# Shaping a minibinder against a Bacillales thioredoxin

Our target is a thiol-disulfide isomerase/thioredoxin from Bacillales.

Target sequence: MQEITSTELNQSLQEKESVALFVYTPMCGTCKLAARMLDIMHETLPTVPLYQININTAPALAEQWQVTSVPALLIFHRNELLERHYAIQSVGFLYDVLKPLA

Starting binder sequence: NKSDKDEGVLIIEFKAKNAEELEKAIKEIDDLSSKEKEKIIKVAKENVKKDDKAVNKMVEMENDDGEEVTLEIFFEKKGGKYKLFVIREVN

Folding the sequences together gives this model.
Amino acid sequence: MQEITSTELNQSLQEKESVALFVYTPMCGTCKLAARMLDIMHETLPTVPLYQININTAPALAEQWQVTSVPALLIFHRNELLERHYAIQSVGFLYDVLKPLA
Amino acid sequence: NKSDKDEGVLIIEFKAKNAEELEKAIKEIDDLSSKEKEKIIKVAKENVKKDDKAVNKMVEMENDDGEEVTLEIFFEKKGGKYKLFVIREVN
């Protein structure tokens, strides 16, 4: 998964029809598991615009998109946040969420 | 074929050109017990005919070491290539 900045996120939201964003912190065990499942899923769905951001590098992001917990998976469509997922439960769940963006 | 371990979670990726190579790769992994390998192979065999379709199966079982484990088995055959991901968590 490509690591991005808030500036790169804003650019991607203007350029792409859909964006999936994984929001995490470095010292988070559940974030590590979610990141591995997302890496697996990105290999399966390589055309999905899937990025990750360390929320500590983007302090305004939580307020802007109302992110209340990490790990979080955010699904954007045309600059709108359509989905917030905090329960990143399985590879099968992630496939169902991400496949429509492929 | 790659594996990764962290805090009781094992993630293994298998890539193979055909079902025989996939089964051999599963059997050769040292990180899995015989019971876990048998279950993974069974799931793979049941789904080798499903081209361009992803299959996901969750299995709860006791392994050969007496541990209760959850296996998530994700299988896809695409473009004649086999991909199998196993996530094993010790409960």

Every structure here is predicted, and every binding outcome is inferred from those predictions rather than measured.

## The binder's early strands and the target's V91 patch

We begin with V9→S + E72→Q in the binder, which comes out behind the starting design in the prediction. Originally, V9 grazes target L33, while E72 rests against target S90 and V91 and hydrogen-bonds to the backbone of V91 and G92. The variant cannot be placed reliably, so we have no new contacts to inspect. A carboxylate may suit that backbone better than an amide, but either mutation could be responsible. The starting design remains our reference, the best so far, on which each step builds.

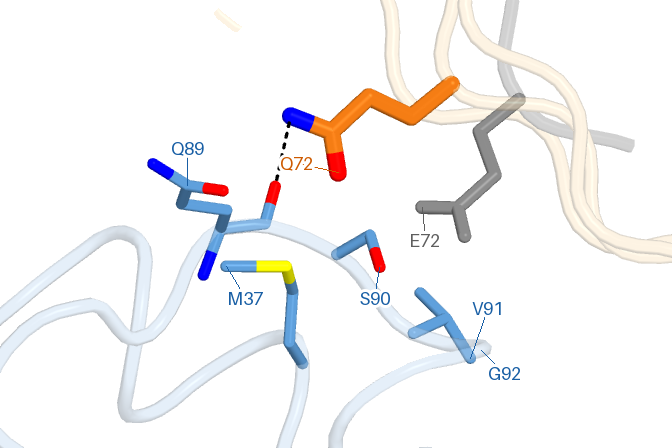
E72→Q near target S90, V91 and G92, with the old side chain in gray, the new one in orange and target residues in blue. Dashes in these pictures mark polar contacts in a single prediction; the discussion ignores those that don't recur across predictions.

Next comes D6→E, and predicted affinity rises. On the binder's first strand, D6 only brushes target K32, whereas E6 lies against target L33. The charge is unchanged, so the extra methylene probably supplies useful reach. E6 joins the reference.

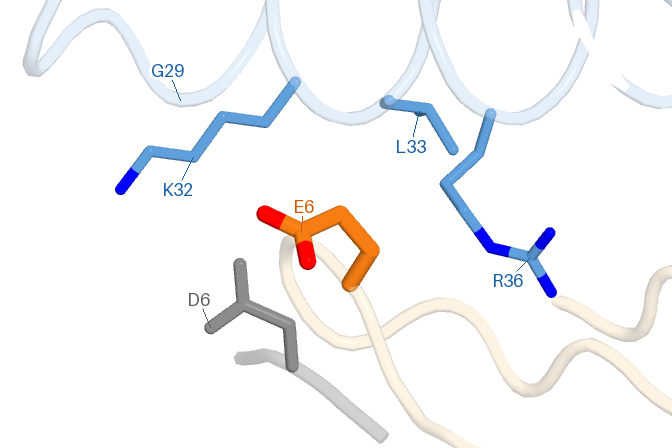
D6→E beside target K32, L33 and R36.

In the adjoining loop, E7→Q gives a predicted loss. Both side chains sit against target G29, and the differences appear elsewhere. Binder E6 and N56 let go of target L33 and G92, while binder I11 and F85 pick up target L33 and V91. That exchange does not clearly explain the result. We keep E7.

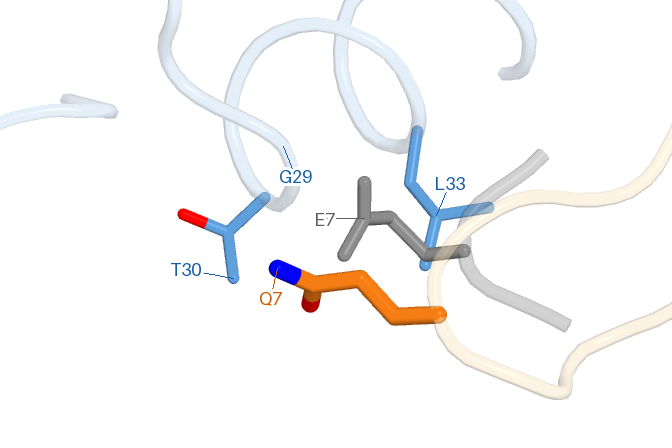
E7→Q beside target G29, T30 and L33.

## The sheet facing target I40 and V91

On the fifth strand we try F85→Y + I87→L, and computed binding goes up. Y85 keeps the ring's contact with target I40 and adds a hydrogen bond to target E43. L87 covers target M37 and V91, just as isoleucine does. The new hydroxyl is an appealing explanation, although this step cannot separate it from the leucine's shape, and binder E7 also gains contact with target L33. Both mutations carry forward.

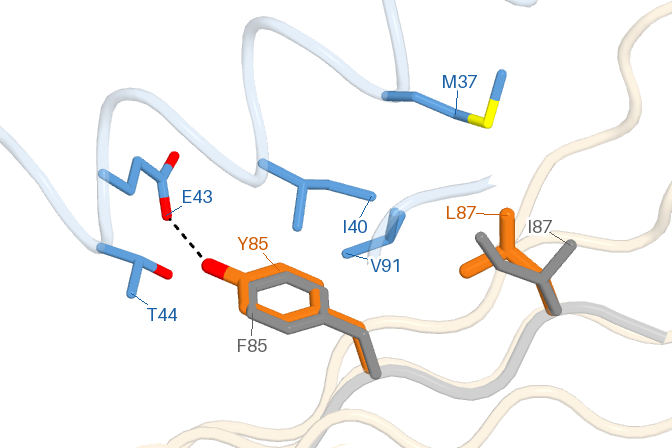
F85→Y + I87→L with target M37, I40, E43 and V91.

With I11→F + F74→N, predicted affinity falls sharply. In the reference, I11 on the second strand leans on target R36, and F74 on the fourth nestles among target M41, T44, V91 and Y95. The variant has no dependable placement. A small polar amide seems a poor substitute for a ring in that largely hydrophobic patch, though added bulk at position 11 may also matter. We keep neither.

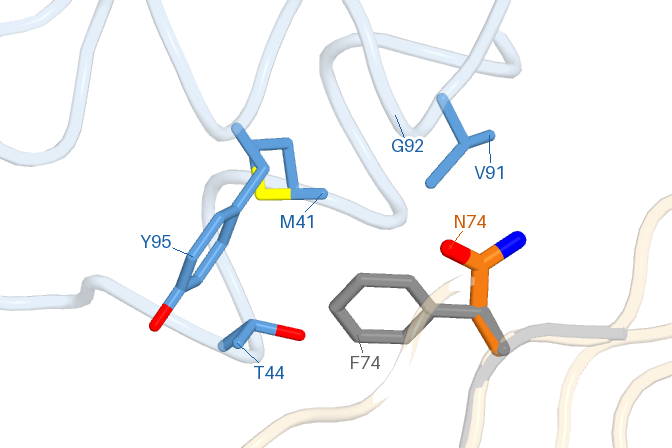
F74→N, overlaid on the reference pose, among target M41, T44, V91 and Y95.

E6→L + E72→D leaves computed binding about level. Position 6 goes from touching target K32 and L33 to touching K32 and R36, and binder E7 loses L33. The shorter D72 retains target S90 and the hydrogen bond to the V91 backbone, but gives up the bond to G92 and the close fit against V91. A shorter acid thus appears tolerable, at least in this pairing. The reference is unchanged.

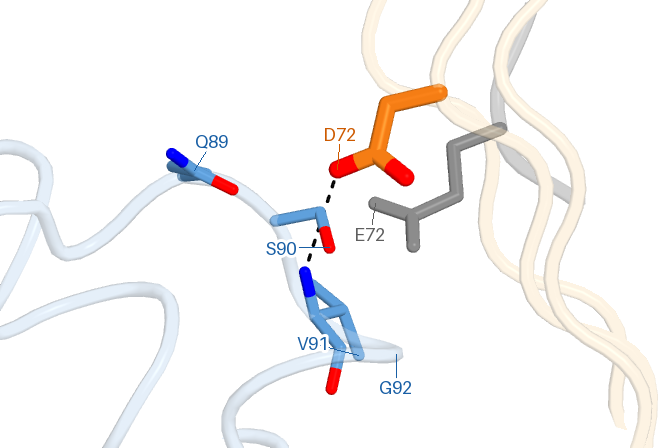
E72→D next to target S90, V91 and G92.

## The rim around target E43 and T44

Now take K83→Y, on the fifth strand: a large predicted loss. K83 makes only glancing contact with target E43, yet with tyrosine there the binder finds no convincing position. Perhaps a positive charge near that glutamate matters more than the light contact suggests, or perhaps the ring fits badly. K83 stays.

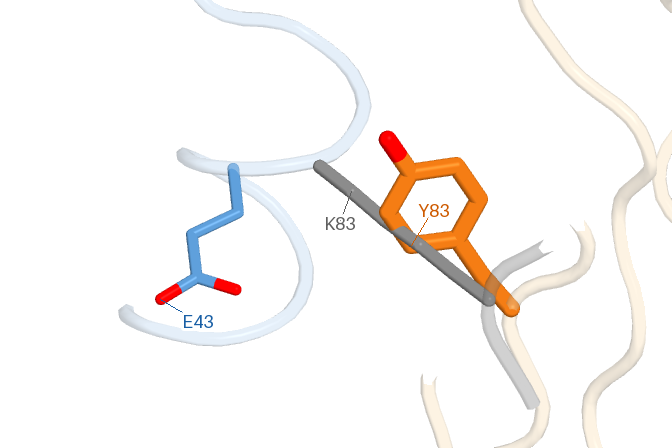
K83→Y near target E43.

F74→Y + K83→E comes out far behind in the prediction, and the modelled complex is too uncertain to read. Tyrosine adds a hydroxyl to the ring lying among target M41, T44, V91 and Y95, while glutamate puts a negative charge near target E43. Burying a polar group could be costly, and so could pairing like charges. We cannot divide the blame, and both are dropped.

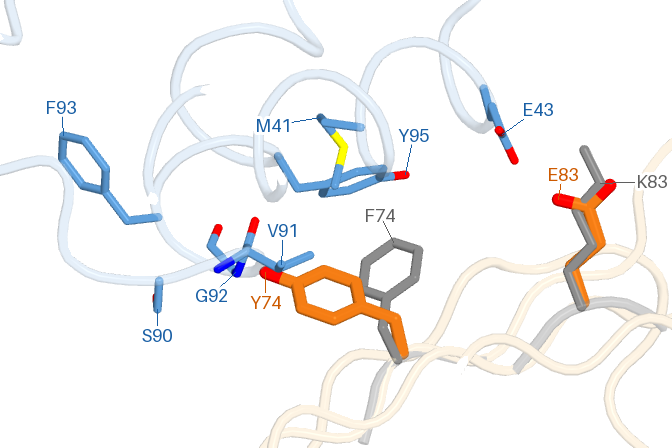
F74→Y + K83→E, overlaid on the reference pose, with target M41, E43, V91 and Y95.

For A54→E + Y85→D, predicted affinity is much lower. The reference has loop residue A54 against target Y95, and Y85 against I40 with its hydrogen bond to E43. No trustworthy arrangement emerges for the variant. Aspartate plausibly both uncovers I40 and repels E43, but the new charge at position 54 may contribute too. The reference stands.

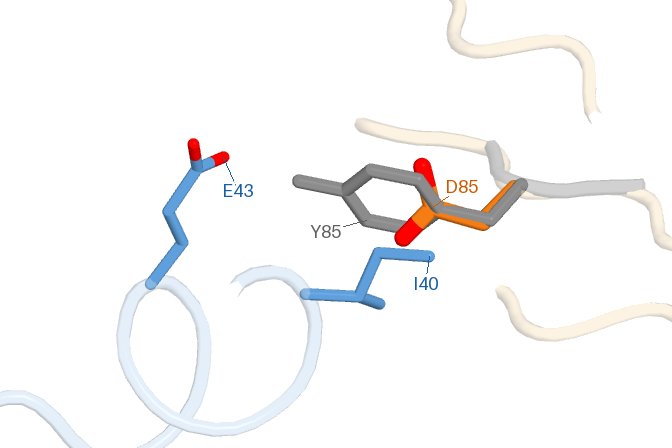
Y85→D, overlaid on the reference pose, beside target I40 and E43.

A single mutation on the fourth strand, K78→D, sends computed binding steeply down. K78 just skims target T44, and the variant's placement is unresolved, so direct contacts explain little. One reading is electrostatic: swapping a base for an acid may be unwelcome on the rim that faces target E43. We retain the lysine.

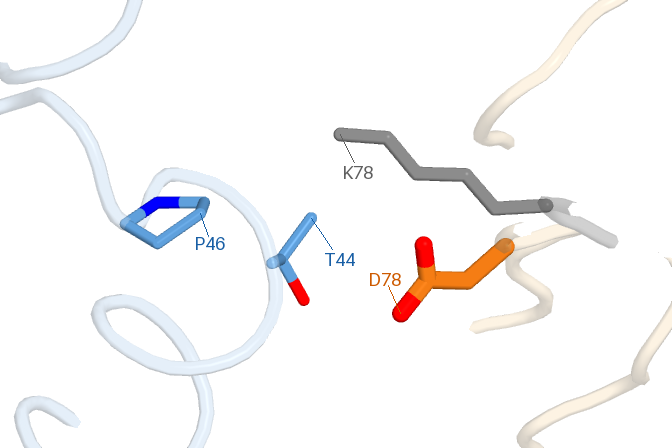
K78→D, overlaid on the reference pose, near target T44 and P46.

The pair E13→L + E72→M brings a large predicted loss. E13, on the second strand, sits close to target E43, so removing its charge might seem helpful. Methionine, however, cannot reproduce the hydrogen bonds from E72 to the target backbone at V91 and G92. Their loss is a reasonable suspect, but with paired mutations and no reliable complex it remains a guess. Neither is adopted.

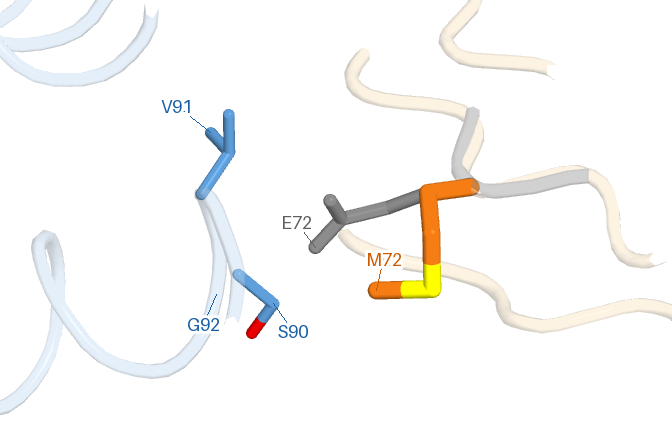
E72→M, overlaid on the reference pose, beside target S90, V91 and G92.

Along the fourth strand, E76→F comes out ahead in the prediction. Old and new side chains both lie against target T44, and a salt bridge from binder K15 to target E43 disappears. The ring may cover the threonine's methyl group better, and removing an acid from this rim may help as well. F76 enters the reference.

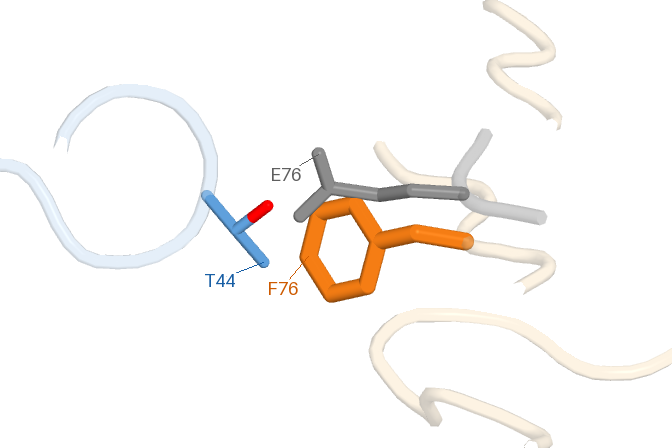
E76→F beside target T44.

## The binder's loops and second helix

Changing two loops at once, E7→N + A54→P yields a predicted gain. N7 keeps the glutamate's contacts with target G29 and L33, and P54 keeps the alanine's contact with target Y95. Meanwhile, binder F76 now reaches target E43. Proline may steady its loop, and asparagine may fit where the longer glutamine did not, but neither effect is isolated. We take both forward.

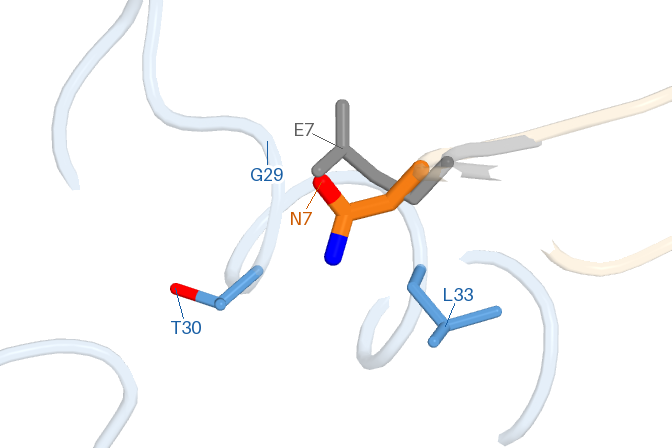
E7→N beside target G29, T30 and L33.

With E38→K, predicted affinity is essentially unchanged. This position is on the binder's second helix, and neither side chain makes lasting contact with the target, which probably explains why reversing the charge matters so little. We stay with E38.

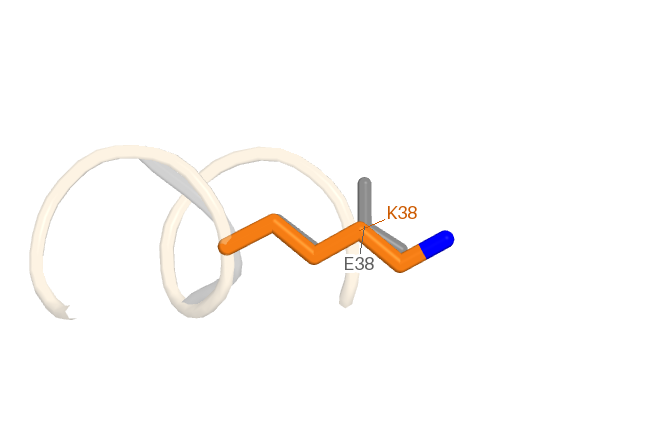
E38→K, with no target residue near enough to be drawn.

After K53→R + K83→A, computed binding drops a long way. Loop residue K53 hardly reaches target Y95, whereas R53 hydrogen-bonds to the backbone of target G92 and forms a salt bridge with D96. But K83, which in the current reference makes a salt bridge with target E43, gives way to an alanine with no stable contact.

The binder also shifts. Its P54 and N56 gain contacts around target V91, while its D4 loses a salt bridge to target R36 and its E6 leaves K32 and L33. The new interactions apparently fail to repay what is lost, and we discard the pair.

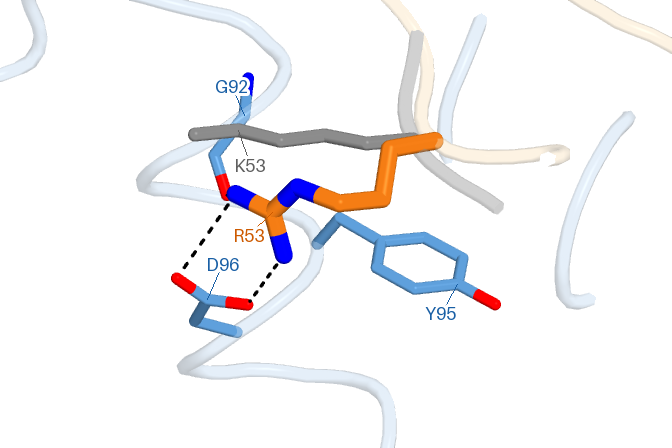
K53→R near target G92, Y95 and D96, with the old binder overlaid on the new pose.

## Target R36 and the central patch

Back on the first strand we try D4→V, and predicted affinity is higher. D4 both touches target R36 and forms a salt bridge with it; valine keeps only the touch. Binder E6 now takes over the salt bridge, and binder K78 gains contact with target E43. The arginine may be better served by this division of labor, with one nonpolar neighbor and one acidic partner. V4 goes into the reference.

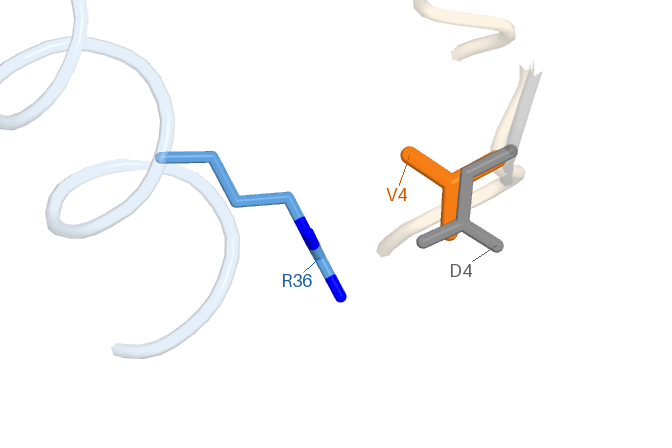
D4→V beside target R36.

I11→Y + F74→L lands far behind in the prediction. In the reference, I11 meets target R36 and F74 spans target I40, M41, T44, V91 and Y95. The variant cannot be positioned with any certainty. Leucine is hydrophobic but may be too small or differently shaped for that patch, or a ring at position 11 may crowd R36. Both mutations are set aside.

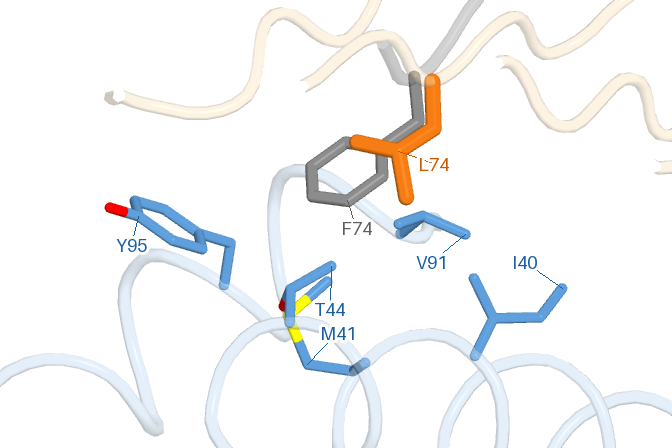
F74→L among target I40, M41, T44, V91 and Y95.

## The whole interface

The best design overall carries D4→V + D6→E + E7→N + A54→P + E76→F + F85→Y + I87→L. Its predicted affinity is far higher than that of the starting design, and its interface is modelled with confidence.

Its sequence is: NKSVKENGVLIIEFKAKNAEELEKAIKEIDDLSSKEKEKIIKVAKENVKKDDKPVNKMVEMENDDGEEVTLEIFFFKKGGKYKLYVLREVN

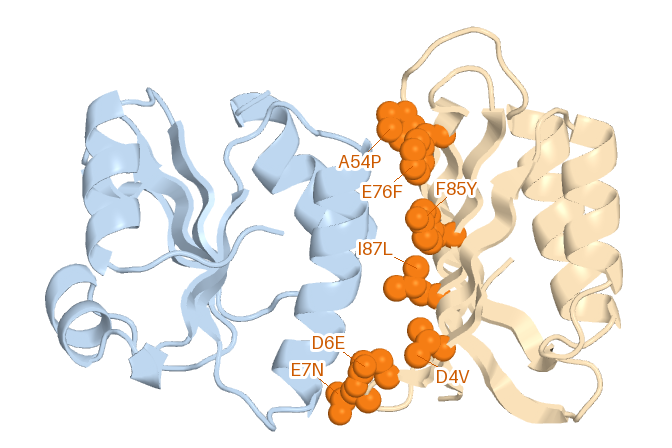
The whole final complex, with the target in pale blue, the binder in pale orange and side chains that differ from the start as orange spheres.

So what does this target want? At the center, the predictions favor hydrophobic cover: binder F74 over target I40, M41, T44, V91 and Y95, flanked by binder L87 on target M37 and V91 and binder P54 on target Y95. They also favor an acid at binder position 72, facing the target backbone at V91 and G92. Every variant lacking F74 or that acid does worse in the prediction, though each carries a second mutation.

Around target E43 and T44, the predictions favor lysines at binder positions 78 and 83, phenylalanine at 76, and a tyrosine at 85 that can both cover target I40 and hydrogen-bond to E43. Along target G29 to R36, they favor valine at binder position 4, glutamate's reach at 6 and, together with P54, asparagine at 7.

They argue against new acids on the rim facing target E43, against replacing either lysine, and against glutamine at binder position 7. With less certainty, because those mutations come only in pairs, they also discourage an aromatic ring at binder position 11, a neutral side chain at 72, and a smaller or more polar one at 74.